Biochemist: The target is a MABP domain-containing protein from Polyporales: MPWFSNIEVHYGTEQSQAPPGRLLEIKGGNDDINAGFGGKYVWLVPVKTNVHADALSSLSIAIQSKEDPTKQDLAAGAGGDYRYIVLALRDPAKITALGLLRSSDPREVPEGWNGSTEDINKGRKGDYLYLVWKSE

The starting nanobody, numbered sequentially along its chain, is: EVQLAESGGGLVEPGGSLRLSCAASGRTDGIFEMGWGRQAPGKQRELVATIGGRGWANYVDSVKGRFTISRDNAKNTVYLQMNSLKPEDTAVYYCNALQYGEGPDGTESWGQGTQVTVSS

This is the structural model for those sequences.
């Protein structure tokens, strides 16, 4: 029953550096956000909270040509647009589980999940990649 | 900035239905969530339904199963289908949008509101 107050971005130069507690791809696939794009390894680590007022309720992905130095780029070292997680707390339901969905099908709807970002890989070739969640 | 224009409010008997519409115009790039809030007399405005990425919707318990939010992305328009209306649903209903901007938080915008009255 934990809620989450943040999602940290962790970087690496090799797979063995993958942090414990990182978000996993829900079908057992690759959990490196930047896989196949020639940059750093990029993993997401949620930060748990027991404080309802801090609990995240929805997420989005901002894709932009201008760097935002206050945020961590999900496309670090891969070139092209910057990709940032946008956090929101205002929805009535709060996020209780997080995961990644990697798919060749943009219409895939995983059973039991009720929230999703836009495609993190929009504008670069590769699988569709979504940050997905369950909320209550 | 973004402008939100609601329509579809009115007077309806208990058990009746209404469909609200909200069109977004102006600076609509970066809108990532839309929704509906309501404000009953003497109460604070509160969100009751939202629709976000990939068209996935969320509702407060008091409207689940009775209200359906939907979105037409080509028109930047969100709808609220309100069925089985009750006197407790009487409120001004406001369209809401959450838009990515520069900085750490998104920008929230509200429309001017449309009155829904459920009365015999």
């Amino acid at each position: 029953m934990p809620w989450f107050s943040n999602i940290e971005v962790h970087y690496g130069t090799e797979q063995s550096q993958a942090p414990p507690g990182r978000l996993l791809e829900i079908k057992g696939g690759n959990d490196d956000i930047n896989a196949g794009f020639g940059g750093k390894y990029v993993w997401l680590v949620p930060v748990k909270t027991n404080v309802h007022a801090d609990a995240l309720s929805s997420l989005s992905i901002a894709i932009q040509s201008k760097e935002d130095p206050t945020k961590q780029d999900l496309a670090a070292g891969a070139g092209g647009d910057y990709r940032y997680i946008v956090l929101a707390l205002r929805d009535p339901a709060k996020i209780t589980a997080l995961g990644l969905l990697r798919s060749s099908d943009p219409r895939e709807v995983p059973e039991g999940w009720n929230g999703s970002t836009e495609d993190i890989n929009k504008g670069r070739k590769g699988d569709y990649l979504y940050l997905v969640w369950k909320s209550e | 900035e973004v402008q939100l224009a609601e329509s579809g409010g009115g007077l309806v008997e208990p058990g009746g239905s209404l469909r609200l519409s909200c069109a977004a115009s102006g600076r609509t790039d970066g809108i990532f969530e839309m929704g509906w809030g309501r404000q009953a007399p003497g109460k604070q405005r509160e969100l009751v339904a939202t629709i976000g990425g990939r068209g996935w919707a969320n509702y407060v318990d008091s409207v689940k199963g009775r209200f359906t939010i939907s979105r037409d992305n080509a028109k930047n328009t969100v709808y609220l289908q309100m069925n089985s209306l009750k006197p407790e649903d009487t409120a001004v209903y406001y369209c809401n949008a959450l838009q990515y901007g520069e900085g750490p938080d998104g920008t929230e915008s509200w429309g001017q509101g449309t009155q829904v009255t459920v009365s015999s």

Structural biologist: All structures and binding outcomes here are computed predictions, not measurements.

Biochemist: The binder's CDR2 residue T50 touches target D91, while its R54 hydrogen-bonds to the target backbone at P106 and E108 and lies against S116 and Y130. What is the expected outcome of T50R with R54W?

Structural biologist: Probably greatly diminished binding. No reliable pose emerges. Tryptophan may be unable to replace arginine's hydrogen bonds, though either edit could be responsible.

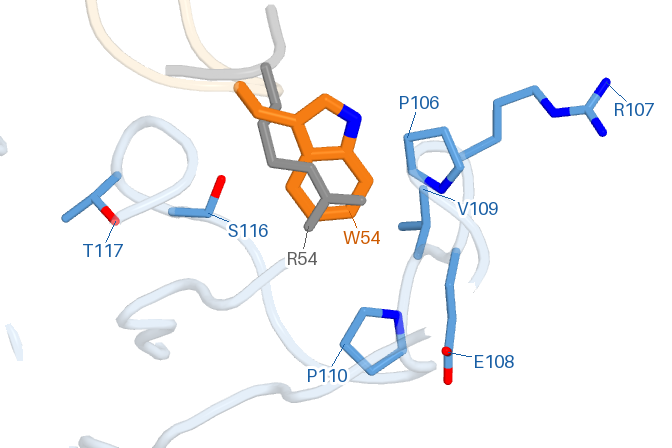
R54W near target P106, E108 and S116, with the old side chain gray, the new one orange and target residues blue. Dashes in these pictures mark polar contacts in a single prediction; the text counts only contacts that most of the models share.

Biochemist: In CDR1, T28 has no lasting contact, while E33 bonds to target S58 and R90, near the like-charged D91. Do T28I and E33N make a better binder?

Structural biologist: No, it's predicted to be about the same. N33 hydrogen-bonds to target R90 and D91, so relief from repulsion may offset the lost salt bridge.

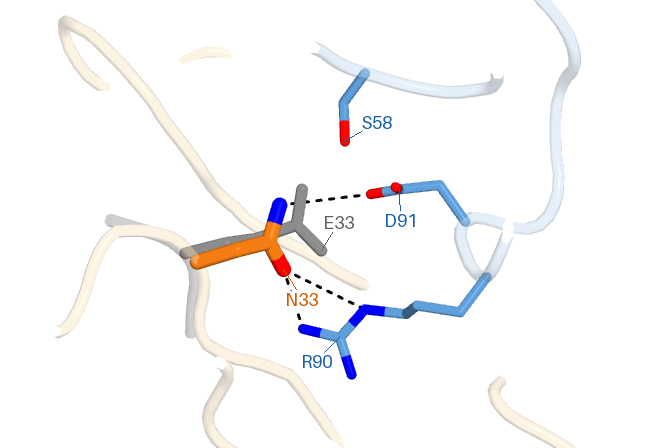
E33N near target S58, R90 and D91.

Biochemist: Binder F32 touches target S60 and V86, and CDR3's Y100 touches target A62 and V86. Would you estimate that F32Y with Y100L strengthens, weakens or preserves binding?

Structural biologist: Weakens, by this estimate. L100 keeps its partners, but Y32 loses target V86, perhaps because a hydroxyl suits that nonpolar spot poorly.

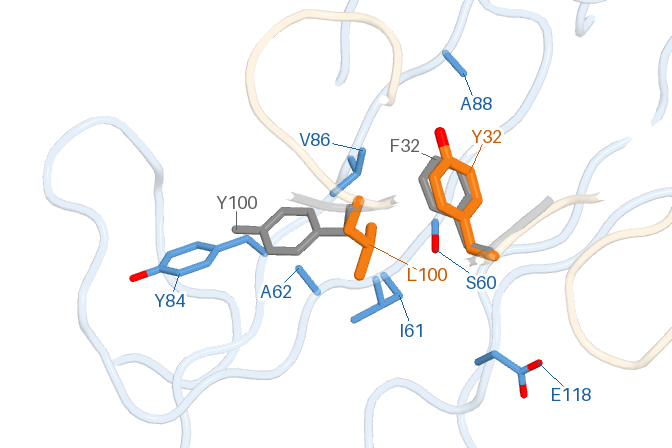
Y100L and F32Y near target S60, A62 and V86.

Biochemist: If E33D and R54M replaced the binder's salt bridge partner for target R90 and its backbone-binding arginine, would binding suffer?

Structural biologist: Yes, predicted binding suffers badly, with no dependable placement. Aspartate has less reach, and methionine's side chain cannot donate hydrogen bonds. Either might matter.

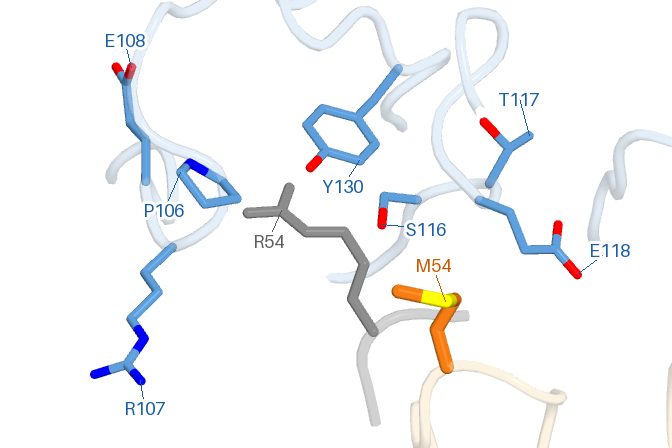
R54M near target P106, E108 and Y130.

Biochemist: Binder L98 rests against target R90. What should we expect from L98T together with R54P, at that same backbone-binding arginine?

Structural biologist: Probably much weaker binding. The complex is uncertain, but proline removes hydrogen-bond donors and may distort CDR2, while threonine offers less nonpolar surface.

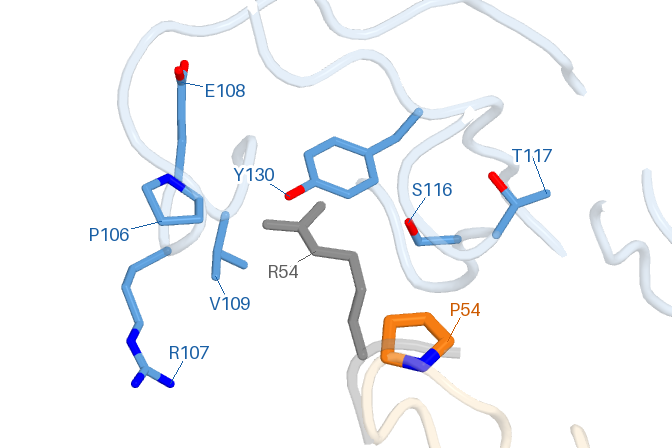
R54P laid onto the earlier design's pose, near target P106, E108 and Y130.

Biochemist: Does pairing F32Y, beside target V86, with R54K, facing target P106 and E108, improve the binder?

Structural biologist: No, it's predicted to be far worse, without a convincing pose. Lysine keeps the charge, so arginine's forked tip may be what counts, although F32Y clouds that inference.

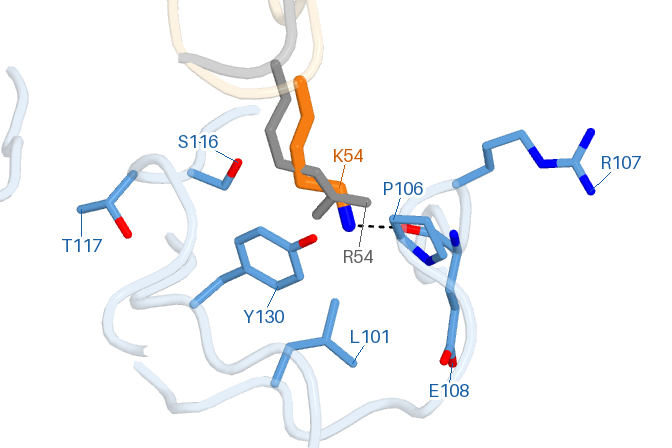
R54K near target P106, E108 and S116.

Biochemist: CDR3's P104 only grazes target K71. What's your estimate for P104T plus F32Y, at the ring contacting target S60 and V86?

Structural biologist: Binding weakens sharply, by this estimate. There is no trustworthy structure to explain why, though losing proline could loosen the loop.

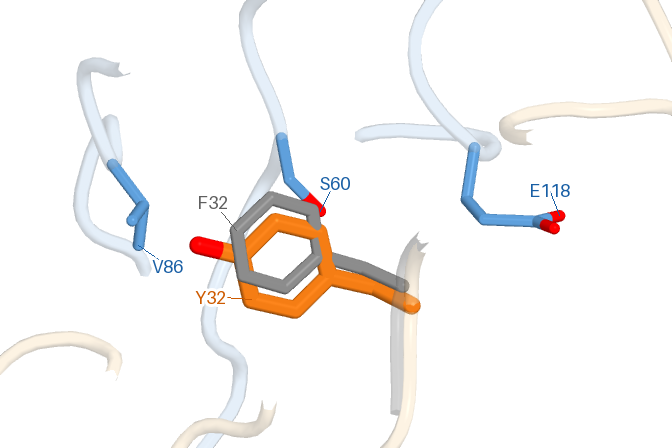
F32Y near target S60, V86 and E118.

Biochemist: Binder G53 skims target S116 and E118, and binder L98 meets target R90. With G53F and L98I, would binding suffer?

Structural biologist: Yes, it's expected to. F53 reaches target E118, and I98 touches target A88 as well as R90, so the contacts don't explain the decline.

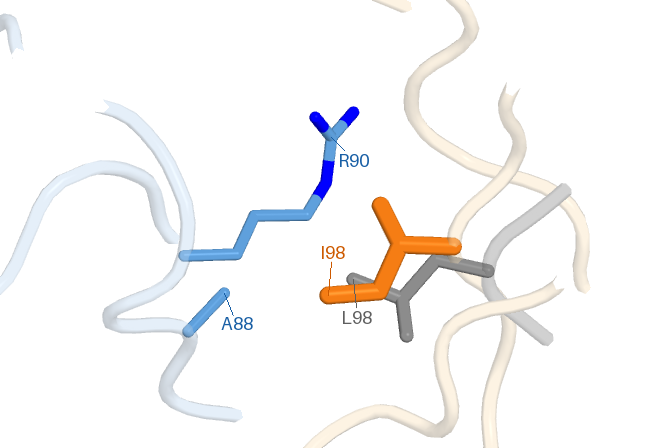
L98I near target A88 and R90.

Biochemist: The binder's own E108 forms a salt bridge with target R90. What is expected from E108W with R54F, again replacing the backbone-binding arginine?

Structural biologist: Probably a large loss of binding, and no pose is credible. Both edits swap charged partners for aromatic rings that presumably cannot do the same work.

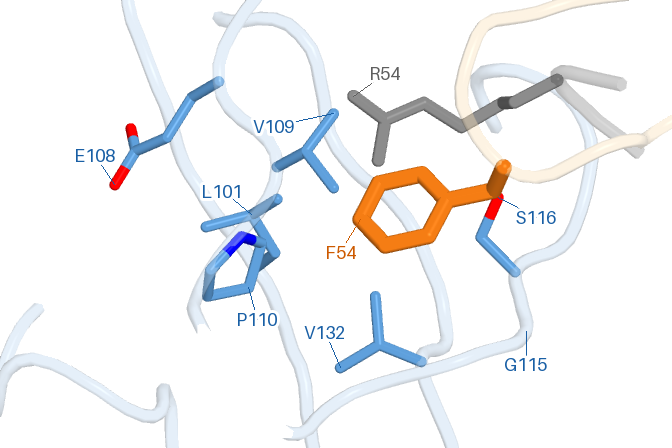
R54F near target E108, V109 and S116.

Biochemist: CDR2's W56 lies across target V109, P110 and W113 through S116. Does W56F improve on the starting design?

Structural biologist: Yes, in the prediction it does, and this mutant becomes the best design so far. F56 gives up target P110 and W113 but keeps the rest. The smaller ring may sit more comfortably.

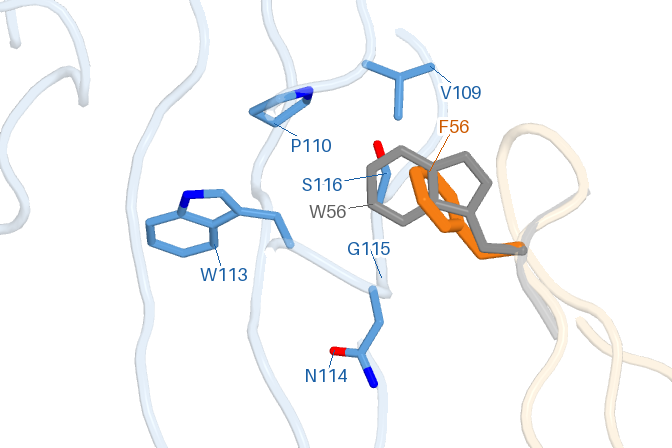
W56F near target V109, P110 and W113 through S116.

Biochemist: In that design, binder T50 hydrogen-bonds to target D91. Does T50Y strengthen, weaken or preserve binding?

Structural biologist: Preserves it, by this estimate, and the edit isn't kept. Y50 merely brushes target R90, A93 and S135, suggesting that the hydrogen bond is dispensable.

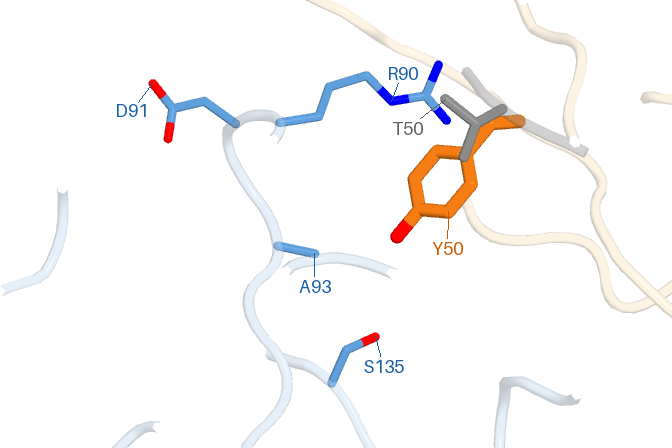
T50Y near target R90, D91, A93 and S135.

Biochemist: Binder G53 lightly touches target S116 through E118, and binder F56 covers target V109 and N114 through S116. Would binding suffer with G53F and F56N?

Structural biologist: Yes, severely, as modelled. F53 meets target E118, but N56 retains only target G115. Lost nonpolar coverage is a plausible cause, though bulk at binder position 53 may contribute.

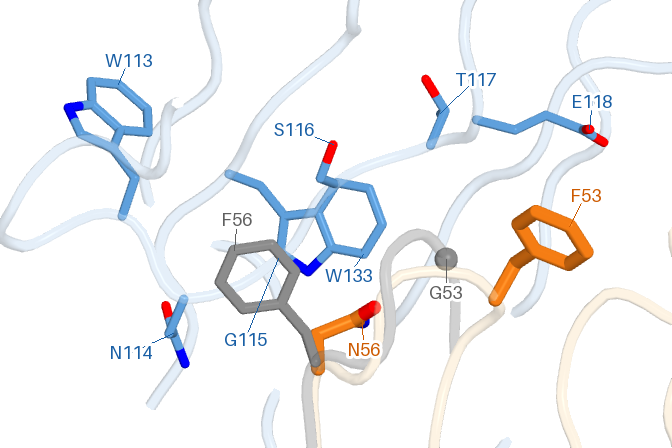
F56N and G53F near target N114, G115 and E118.

Biochemist: What is the expected outcome of F56K alone, replacing the ring over target V109 and G115?

Structural biologist: Probably far poorer binding, with no reliable docking position. This patch appears to prefer a hydrophobic side chain to a flexible, charged one.

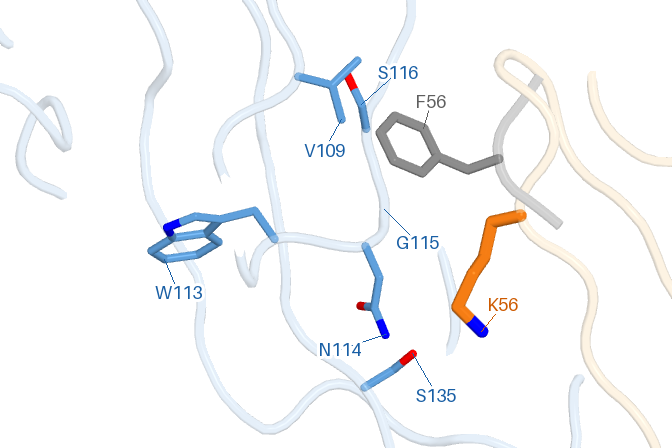
F56K near target V109, G115 and S116.

Biochemist: Binder A57 has no persistent contact. Binder Y100 now hydrogen-bonds to target S60 and the I61 backbone, and touches I61, A62 and V86. Do A57T and Y100T make a better binder?

Structural biologist: Yes, by prediction, and both carry forward. T57 still lacks a steady partner, T100 keeps just target V86, and binder V60 gains target P92. The contacts don't readily explain the improvement.

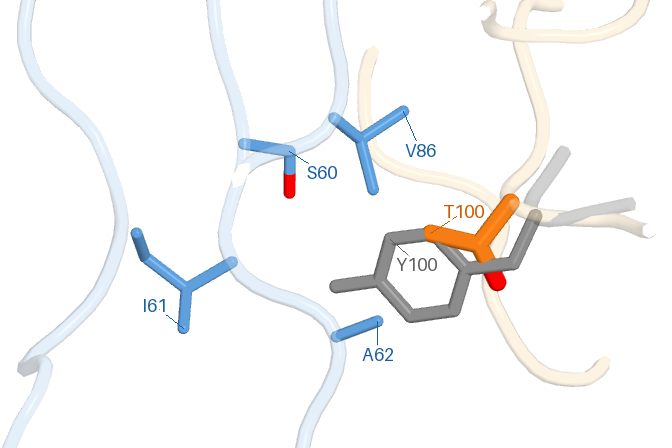
Y100T near target S60, I61, A62 and V86.

Biochemist: What's your estimate for F56L, where the ring still covers target V109 and N114 through S116?

Structural biologist: Binding is preserved, by this estimate, and F56 stays. Leucine holds target V109, G115 and S116, suggesting that hydrophobicity matters more than aromaticity.

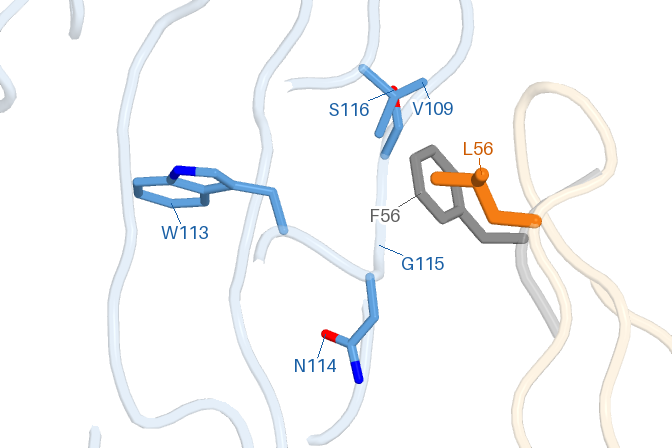
F56L near target V109, G115 and S116.

Biochemist: Binder F32 now contacts target S60, V86 and A88, while binder G53 grazes target S116 and E118. Would F32N with G53I hurt binding?

Structural biologist: Yes, computed binding falls steeply. N32 keeps only target S60, I53 meets target E118, and CDR3 loses backbone hydrogen bonds to target K71 and L87. The phenyl ring may help seat that loop, but neither edit is isolated.

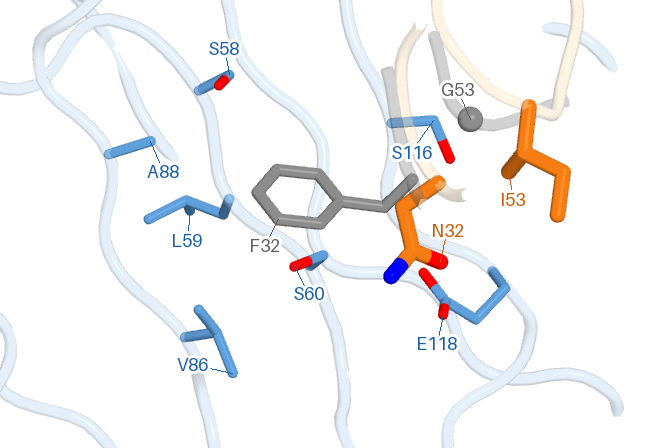
F32N and G53I near target S60, V86, A88 and E118.

Biochemist: Neither T28 nor T57 of the binder steadily touches the target. What do you expect from T28I with T57A?

Structural biologist: Probably unchanged binding, so neither is adopted. The new residues also lack steady contacts. That restoring alanine costs little suggests Y100T drove the earlier gain.

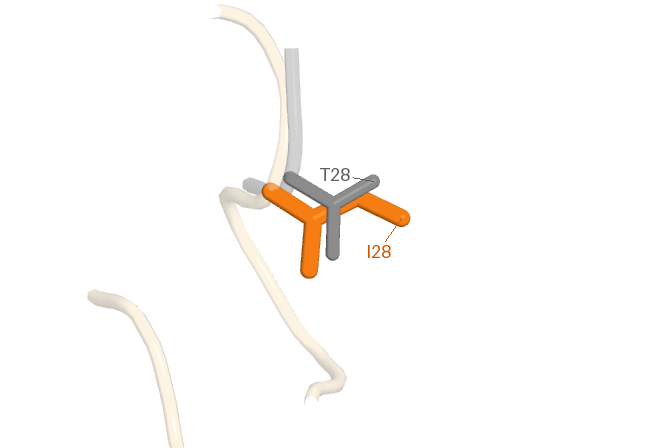
T28I, with no target residue close enough to draw.

Biochemist: In CDR3, D105 brushes target V86, L87 and L89, and G106 bonds backbone to backbone with target L87. Do D105Y and G106A improve on the best design so far?

Structural biologist: Yes, they're predicted to, and both are kept. Y105 lies against target L87 and L89, while A106 retains the backbone bond. A ring plausibly suits those leucines better than a carboxylate, and alanine may steady the loop.

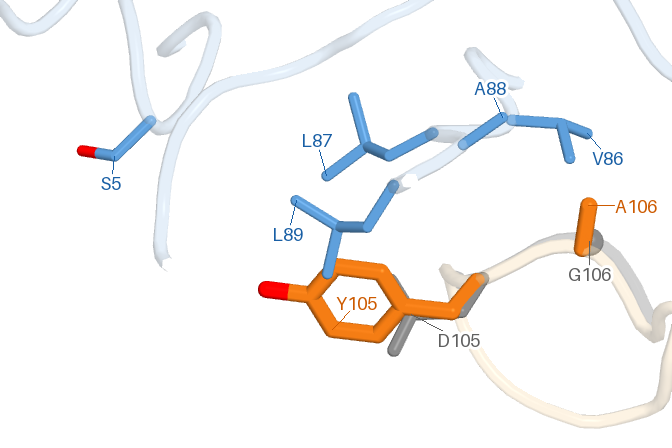
D105Y and G106A near target V86, L87 and L89.

Biochemist: Which design is best overall?

Structural biologist: The one carrying W56F, A57T, Y100T, D105Y and G106A, with a confidently modelled interface and far better predicted binding than the start: EVQLAESGGGLVEPGGSLRLSCAASGRTDGIFEMGWGRQAPGKQRELVATIGGRGFTNYVDSVKGRFTISRDNAKNTVYLQMNSLKPEDTAVYYCNALQTGEGPYATESWGQGTQVTVSS

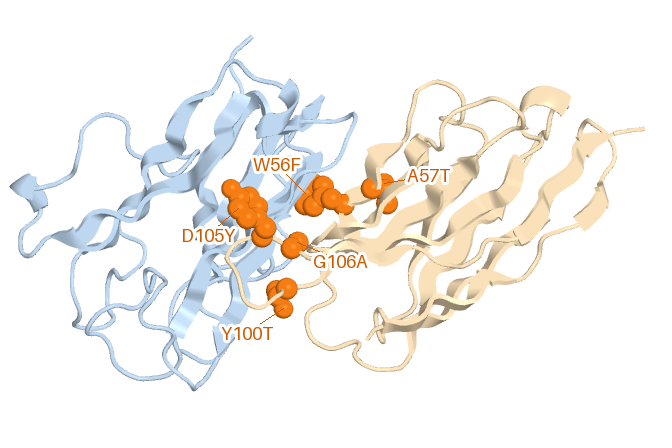
The final complex, with the target pale blue, the binder pale orange and side chains that differ from the start as orange spheres.

Biochemist: So what does this target want from a binder?

Structural biologist: The predictions favor arginine at binder position 54, bonding to the target backbone at P106 and E108. Every mutant replacing it fares far worse, though each carries another edit. They also favor phenylalanine at 32 and threonine at 100 against target V86, and phenylalanine or leucine at 56 over target V109 and G115.

In the favored CDR3, the backbone pairs with target L87, and binder Y105 covers target L87 and L89. Binder E33, L47, N96, L98 and E108 surround target R90 with acidic, polar and nonpolar partners, although asparagine also serves at 33.

The predictions argue against lysine at binder position 56. Less certainly, because those edits come in pairs, they also discourage asparagine there, tyrosine or asparagine at 32, and bulky side chains at 53.